# Sequence changes in a minibinder against a Bacillota prophage protein

The target was a prophage protein from Bacillota, or possibly one domain of it.

Target sequence: MLKVNGVVIATPKTFKVTISDLDGESNRNAKGELIRDRIAVKRKLECEWPPLTMAEISAILQAVKDIYFQVEYPDPMEGTMVTKTFYVGDRTSPMYRNNNGNILWEGLSMNFIEK

Starting design: SEAELAPQALAFVAIGRENYRSQLDEEGRPRRFRTVEEFRRAMREFFREVRRQVREDEGDMSDEQREQELDLLDRAEAYVDANADRYFAEFGAQ

A model of the two together, with the target as the first chain:
């Protein structure tokens, strides 16, 4: 279950958490050992949705309309639900589909990048 | 009804904005609305494309269903255009 700014959004069909270490300068000490400065650990949330109704896709897109937003999600490094601040990175254009008289939107995907 | 039109118009604006921002400009950057005029143009292009897809849909859509969808798109586009300043302020902040 994902929440954006406290609002539950439609569950992605594919949800992936990528955890990246951001390091500063690396140096070697007098013994030749590598010394790394850890600056930050950042998350990327990769979301792909199934075909969505007008109401479902509208809610997602309204929730992420601002540059930065909070996402509550299951974090594998913490082993719990966490809330962090993200922005939208890569995104796809959803496509109209008619399913037996019902409007659906296919192909929505977004990467949420930790601020 | 009017009660159903406003939420659907808002959904089309949100989707149209996402469609616009998923495309790249000549410098390889996501496209942005700079003015309400750009917003109106982008929405007109979006509705044109969706309308084209409805007309060309060879699925299970009956002629009556197709006309109903085209009518919704026409009414939603008119509603978006009439409220363009409000939608631009809400969605076009970049």
């Amino acid at each position: 279950m994902l929440k954006v700014n406290g609002v539950v959004i439609a569950t992605p069909k594919t949800f992936k958490v990528t955890i990246s270490d951001l390091d500063g300068e690396s140096n070697r000490n007098a013994k030749g050992e590598l010394i790394r400065d850890r600056i930050a650990v950042k998350r990327k949330l990769e979301c792909e949705w199934p075909p969505l109704t007008m109401a479902e896709i509208s809610a997602i897109l309204q929730a992420v309309k601002d540059i930065y937003f909070q996402v509550e999600y299951p974090d594998p490094m913490e082993g719990t639900m966490v809330t962090k601040t993200f922005y939208v990175g890569d995104r796809t254009s959803p496509m109209y589909r008619n399913n037996n008289g019902n409007i659906l939107w296919e192909g929505l995907s977004m990467n949420f990048i930790e601020k | 009804s009017e009660a159903e039109l406003a939420p659907q118009a808002l959904a089309f604006v949100a989707i149209g904005r996402e469609n616009y921002r998923s495309q790249l400009d000549e410098e390889g950057r996501p496209r942005r609305f700079r003015t309400v005029e750009e917003f109106r143009r982008a929405m007109r292009e979006f509705f044109r494309e969706v309308r084209r897809q409805v007309r060309e849909d060879e699925g299970d859509m009956s002629d009556e269903q197709r006309e109903q969808e085209l009518d919704l798109l026409d009414r939603a586009e008119a509603y978006v255009d009439a409220n363009a300043d409000r939608y631009f302020a809400e969605f076009g902040a970049q």

All structures and outcomes were computed rather than measured, with each change judged by the quality of its predicted interface.

The starting design was a 94-residue, three-helix minibinder. Helix 1 made most of the contacts, laying Phe12, Ala14 and Ile15 against a hydrophobic patch formed by target Met54, Ile57, Leu61 and Trp105. Further along, its Glu18, Asn19 and Ser22 met the target loop from Arg91 to Pro94. Helix 2 reached target Tyr96 and Trp105, the following loop touched target Asn98, and helix 3 met target Ile103 and Lys65. Each mutant was compared with the parent, the best design up to that point.

## 1. N19A and D85E

Asn19 in helix 1 hydrogen-bonded to target Ser93, while Asp85 in helix 3 had no steady target contact. The modelled interface was essentially unchanged, and the parent was kept. Ala19 only grazed Ser93, and Glu85 made no lasting contact either, suggesting that the hydrogen bond was dispensable.

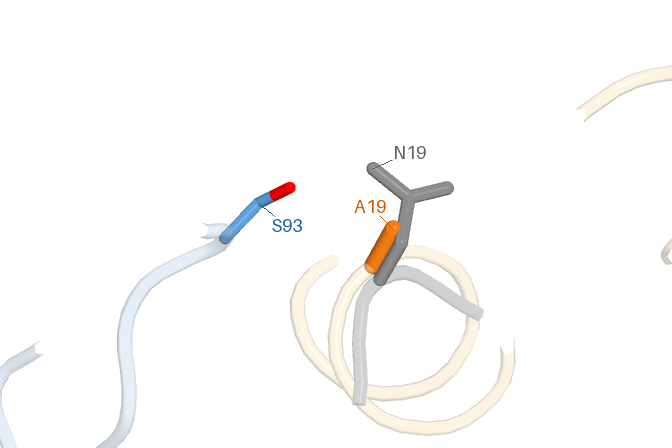
N19A beside target Ser93, with the old side chain in gray, the new one in orange and target residues in blue. Dashes in these pictures mark polar contacts in a single prediction; some don't hold up in repeat predictions, and the text doesn't count them.

## 2. A11S and S22G

In helix 1, Ala11 brushed target Met54 and Ser58, and Ser22 rested on target Arg91, Thr92 and Ser93. The pair was predicted to weaken binding and was dropped. Ser11 touched Met54 and hydrogen-bonded to Ser58, but Gly22 kept only a faint contact with Ser93, and binder Phe12 lost target Trp105. Glycine offers no side chain and tends to destabilize helices, which may have outweighed the new bond.

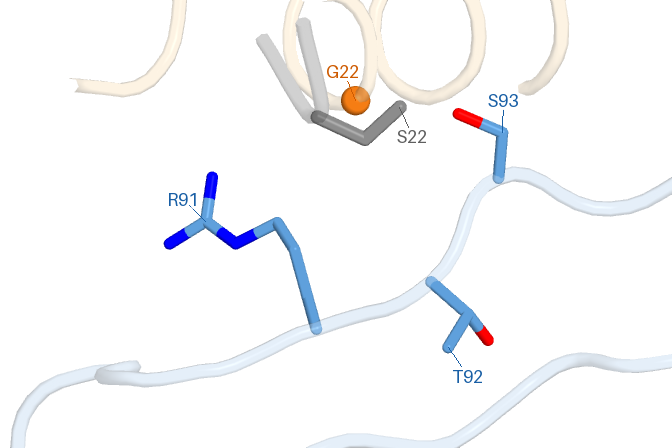
S22G with target Arg91, Thr92 and Ser93.

## 3. I15M

Ile15 in helix 1 sat against target Ile57 and Trp105. With methionine there, the modelled interface deteriorated, so isoleucine stayed. Met15 kept those partners and added target Pro94, while binder Glu18 lost Pro94 and binder Ser22 lost target Ser93. The longer, more flexible side chain may have disturbed the seating of the helix.

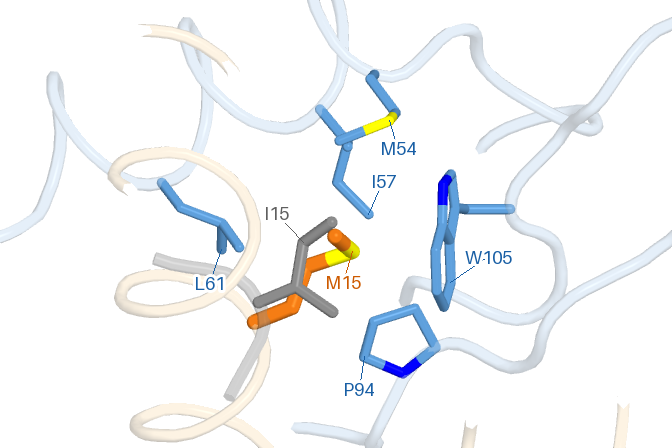
I15M among target Met54, Ile57, Leu61, Pro94 and Trp105.

## 4. F46V

Phe46 in helix 2 lay against target Trp105. Valine was predicted to weaken binding severely and was discarded. The mutant could not be placed on the target with confidence, leaving no contacts to interpret. Replacing a large aromatic ring with a small branched side chain may have undermined the binder's core as well as its surface.

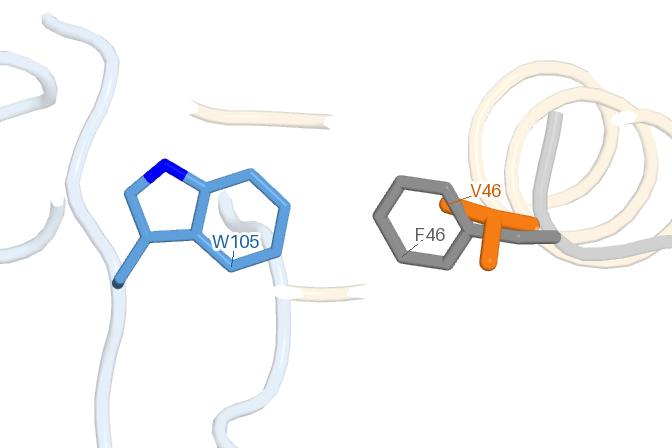
F46V near target Trp105.

## 5. E18H

Glu18 in helix 1 contacted target Leu61, Arg91 and Pro94, forming a salt bridge with the arginine. The modelled interface improved, and this mutant became the parent.

His18 retained Leu61 and Arg91, reached target Leu108 and Met110, and hydrogen-bonded to the backbone of target Thr92. A ring with polar atoms probably suited this partly hydrophobic site better than a carboxylate, even without the salt bridge. Elsewhere, binder Gln53 gained target Met95, and binder Phe46 lost its close contact with target Trp105.

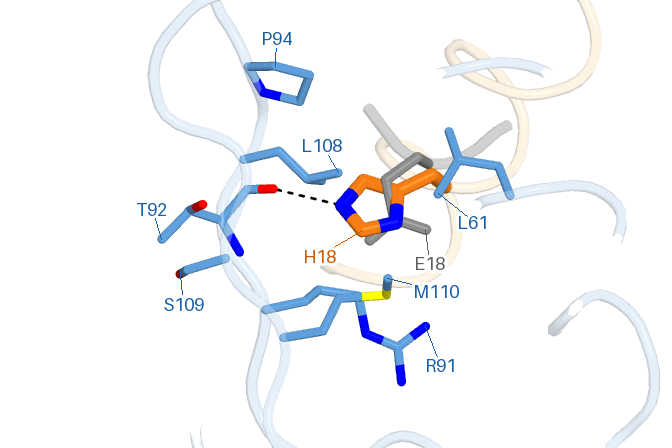
E18H with target Leu61, Arg91, Thr92, Pro94, Leu108 and Met110.

## 6. R17H and M61I

Arg17 in helix 1 leaned on target Lys65 and hydrogen-bonded to its backbone. Met61, in the loop after helix 2, touched target Asn98. Together the changes were predicted to strengthen binding, and both were carried forward.

His17 and Ile61 kept the same neighbours, while binder Arg21 took over the bond to the Lys65 backbone. Less positive charge near the lysine, or a stiffer loop residue, may have helped, but neither change was tested alone.

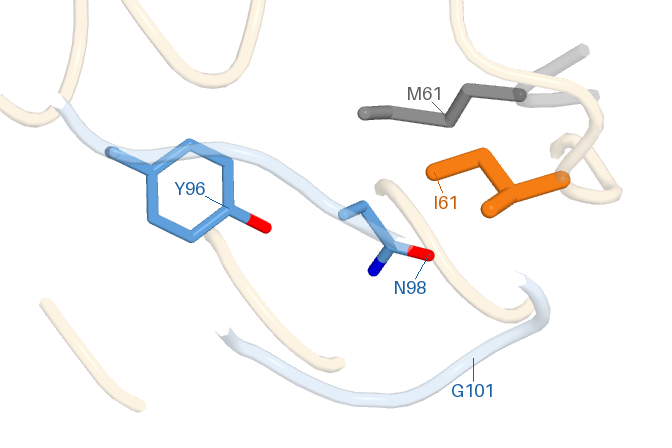
M61I near target Tyr96, Asn98 and Gly101.

## 7. Q65M and F91L

In helix 3, Gln65 contacted target Gly101, and Phe91 lay against target Lys65. The modelled interface worsened, and the parent stood. Met65 scarcely reached Gly101, Leu91 had no steady partner, and binder Glu90 also stopped nestling against Lys65. Thinner contact at either end of the helix could explain the decline.

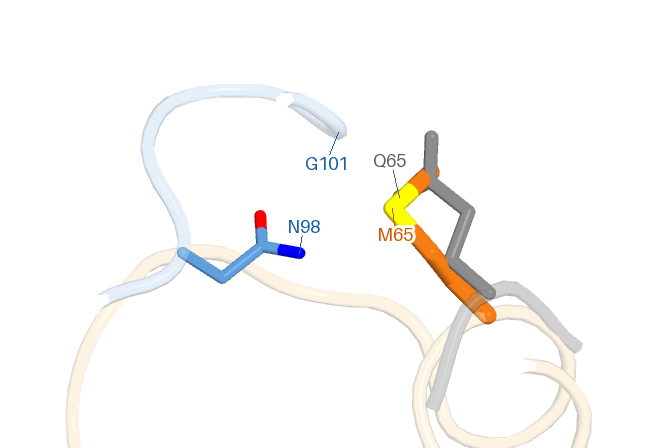
Q65M near target Asn98 and Gly101.

## 8. Q53L and I61M

Gln53 in helix 2 lay along target Met95 and Tyr96 and hydrogen-bonded to the Tyr96 backbone. Loop residue Ile61 touched target Asn98. Weaker binding was predicted, so neither change was kept.

Leu53 only skimmed Tyr96, and the restored Met61 still met Asn98. Binder Asp57 lost its bond to the Asn98 backbone, and binder Val50 lost target Trp105. Leucine cannot hydrogen-bond to a strand through its side chain, a plausible cost, although the reversal at 61 may also have mattered.

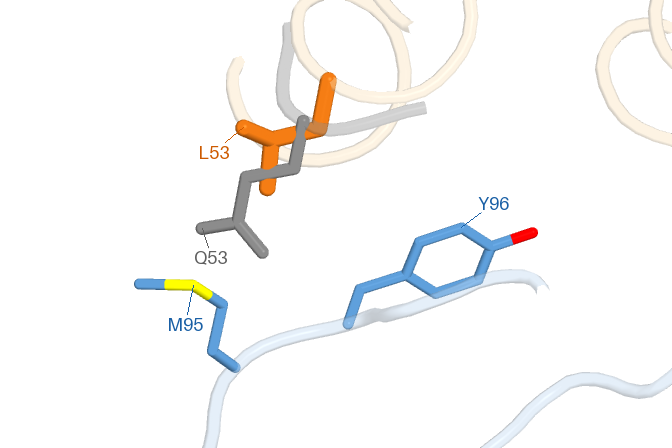
Q53L beside target Met95 and Tyr96.

## 9. H18L and Q65Y

His18 in helix 1 touched target Leu61, Arg91, Leu108 and Met110 and bonded to the backbone of target Thr92. Gln65 in helix 3 met target Gly101. The modelled interface deteriorated drastically, and the pair was rejected. No reliable arrangement of the complex emerged. Leucine may have left the Thr92 backbone without a polar partner, or tyrosine may have crowded the Gly101 loop.

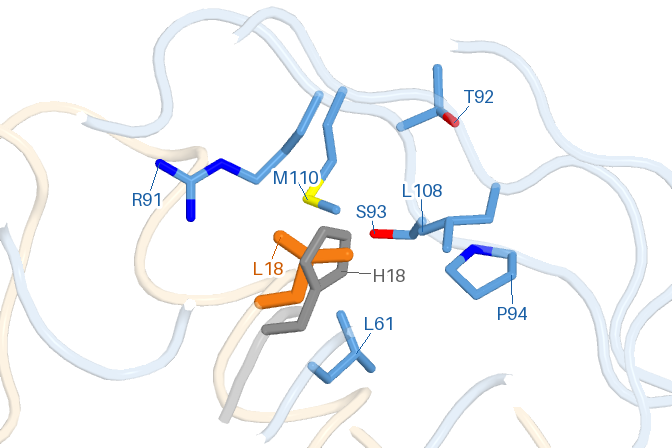
H18L with target Leu61, Arg91, Thr92, Leu108 and Met110.

## 10. H18Q and S22A

In helix 1, His18 occupied the site between target Leu61, Arg91, Leu108 and Met110, bonded to the backbone of target Thr92. Ser22 touched Arg91. Predicted binding stayed about level, and the parent was retained.

Gln18 lost Met110 but preserved the Thr92 bond and added one to Arg91, which Ala22 also touched. This suggested that a neutral, hydrogen-bonding side chain at 18 mattered more than the ring itself.

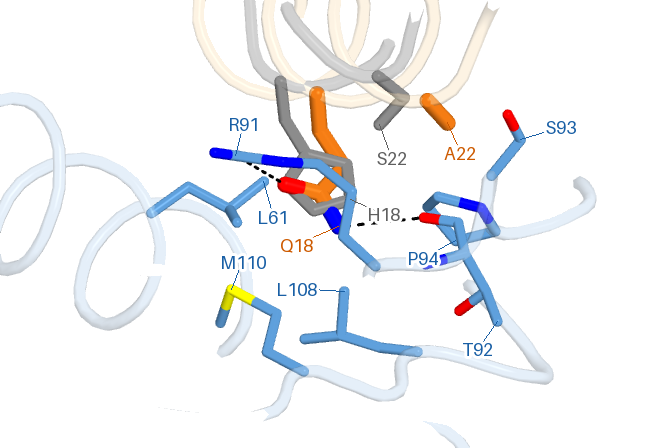
H18Q and S22A with target Leu61, Arg91, Thr92, Leu108 and Met110.

## 11. N19R and E69L

Asn19 in helix 1 touched and hydrogen-bonded to target Ser93, and Glu69 in helix 3 hydrogen-bonded to target Tyr96 and Asn98. These changes made little difference to the modelled interface and were not adopted.

Arg19 merely brushed target Ser93 and Pro94. Leu69 settled against target Ile103, while binder Asp57 picked up a bond to Tyr96 and lost its bond to the Asn98 backbone. New hydrophobic contact may have offset the lost polar ones.

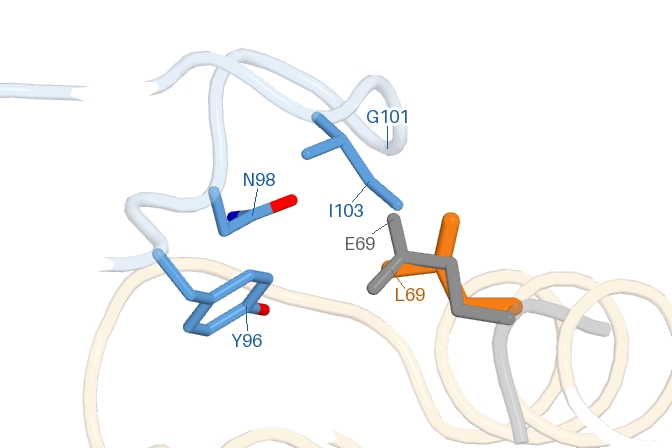
E69L near target Tyr96, Asn98, Gly101 and Ile103.

## 12. D60N

Asp60, in the loop after helix 2, made glancing contact with target Asn100. Asparagine was predicted to leave binding much the same, so aspartate remained. Asn60 was equally peripheral, and the charge there seemed to matter little.

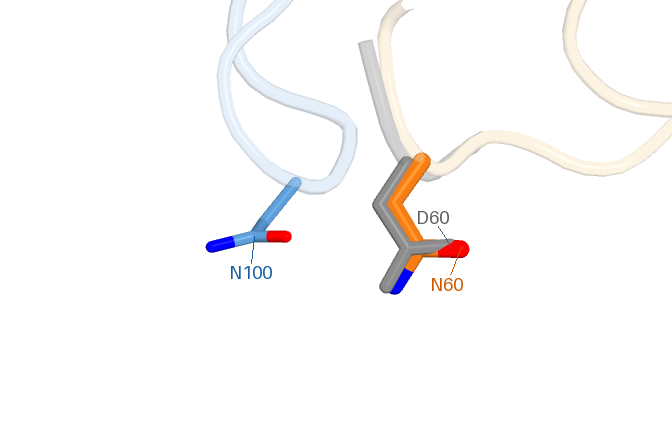
D60N beside target Asn100.

## 13. F46I and D57E

Phe46 in helix 2 now only grazed target Trp105, while loop residue Asp57 hydrogen-bonded to the backbone of target Asn98. A large loss of binding was predicted, and both changes were dropped.

Ile46 had no steady contact, Glu57 hardly reached Asn98, and binder Val50 lost Trp105. The longer acid may have been mispositioned for the backbone bond. However, F46V alone had already been costly, so Phe46 may have been supporting the binder's fold despite its slight target contact.

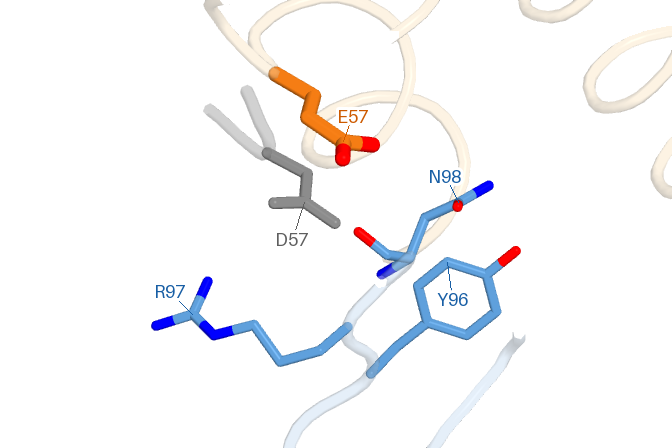
D57E near target Tyr96, Arg97 and Asn98.

## 14. L10F and I15V

In helix 1, Leu10 rested on target Gln62, and Ile15 on target Ile57, Leu61 and Trp105. The modelled interface deteriorated sharply, leaving the parent in place.

Both new residues kept these partners, and Val15 added target Pro94. In helix 2, however, Val50 lost Trp105, and Gln53 lost target Met95 and its bond to the backbone of target Tyr96. Altered bulk on helix 1 may have shifted the binder, though the responsible change was unclear.

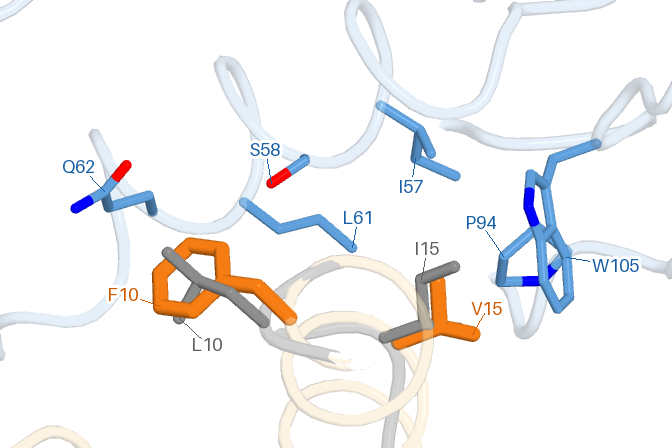
I15V and L10F with target Ile57, Leu61, Gln62, Pro94 and Trp105.

## 15. S22E and E69D

Ser22 in helix 1 touched target Arg91. Glu69 in helix 3 lay against target Asn98 and hydrogen-bonded to it and to target Tyr96. The combination was predicted to strengthen binding and became the new parent.

Glu22 spanned target Arg91 and Thr92 and hydrogen-bonded to target Ser93. Asp69 preserved the earlier hydrogen bonds while fitting against Tyr96 and target Ile103. Binder Asp60 also gained a backbone-to-backbone bond with target Asn100. A longer acid near the arginine and a shorter one near the tyrosine may each have fitted better, but their contributions were not separated.

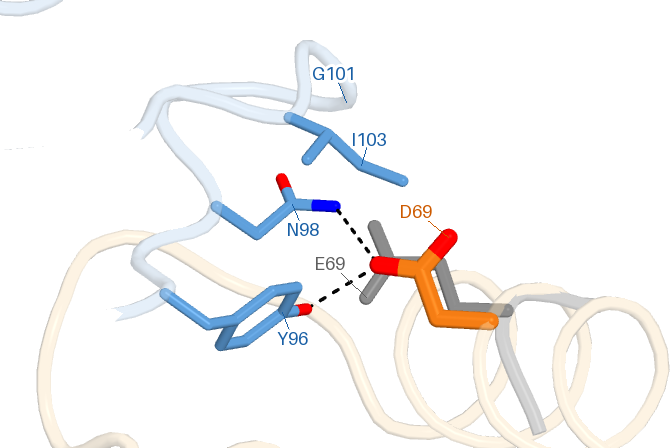
E69D near target Tyr96, Asn98, Gly101 and Ile103.

## 16. F12Y

Phe12 in helix 1 lay against target Met54 and Trp105. The modelled interface held roughly steady, and phenylalanine was kept. Tyr12 had the same partners, although binder Ala11 lost Met54. The ring apparently did the work, with no evident benefit from the hydroxyl.

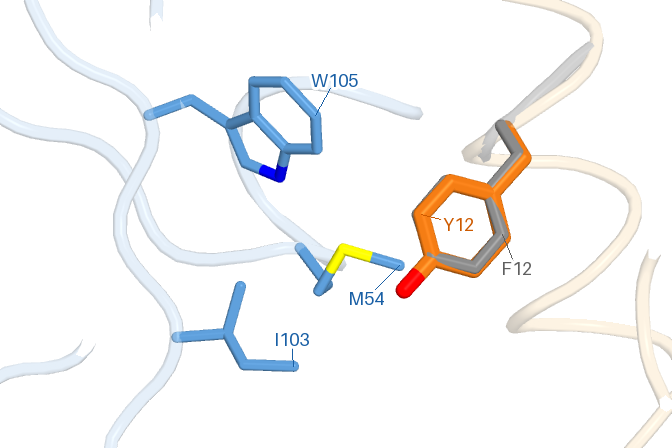
F12Y with target Met54, Ile103 and Trp105.

## 17. D69W and F91Y

In helix 3, Asp69 hydrogen-bonded to target Tyr96 and Asn98 and touched Tyr96 and target Ile103. Phe91 rested on target Lys65. This mutant was predicted to bind much more weakly and was set aside.

Trp69 retained only Ile103, while Tyr91 stayed on Lys65. Far away, binder Gln8 and Ala11 lost target Met54. Since leucine at 69 had been tolerated without those hydrogen bonds, tryptophan's bulk was a likelier cause than their loss, though F91Y could have contributed.

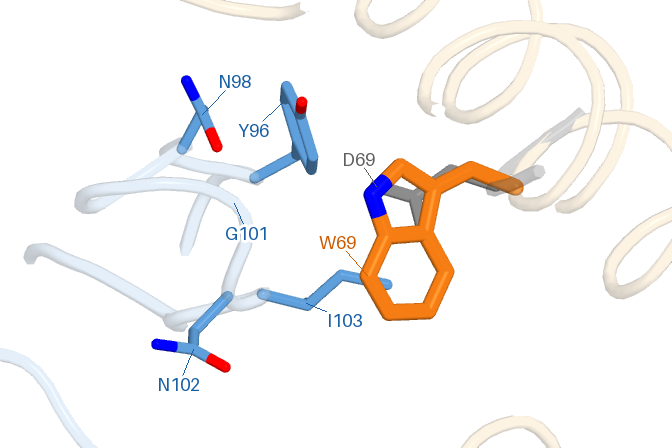
D69W near target Tyr96, Asn98, Gly101, Asn102 and Ile103.

## The best design and what the target favors

The best design was mutant 15, carrying R17H, E18H, S22E, M61I and E69D. Its modelled interface was confident and far better than that of the starting design.

Final design: SEAELAPQALAFVAIGHHNYREQLDEEGRPRRFRTVEEFRRAMREFFREVRRQVREDEGDISDEQREQDLDLLDRAEAYVDANADRYFAEFGAQ

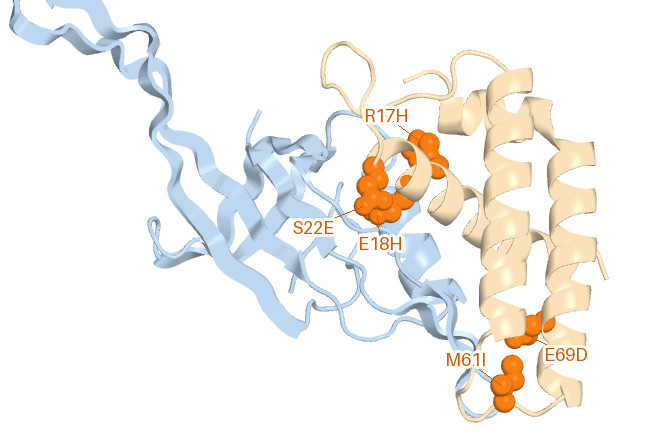
The final complex, with the target in pale blue, the binder in pale orange and side chains that differ from the start as orange spheres.

The predictions favor hydrophobic coverage of target Met54, Ile57, Leu61 and Trp105, using an aromatic ring at binder position 12 and isoleucine at 15. At binder position 18, they favor histidine or glutamine, which can sit beside target Leu61 and Leu108 while bonding to the target's Thr92 backbone. Binder Phe46 appears worth keeping, probably for structural support.

Along the target's loops and strand, the predictions favor polar side chains of suitable length. Binder Gln53 and Asp57 bond to the backbones of target Tyr96 and Asn98, Asp69 bonds to the same residues, and Glu22 meets target Arg91 to Ser93. Binder His17 and Phe91 against target Lys65, and Ile61 against Asn98, complete the favored set. Evidence for these positions comes from paired changes, while binder positions 19, 60 and 85 appear tolerant.

The clearest changes to avoid are methionine at binder position 15 and valine at 46. Glycine at 22, leucine at 18 or 53, and large aromatics at 10, 65 or 69 are also suspect, although each was predicted to weaken binding only in combination with another change.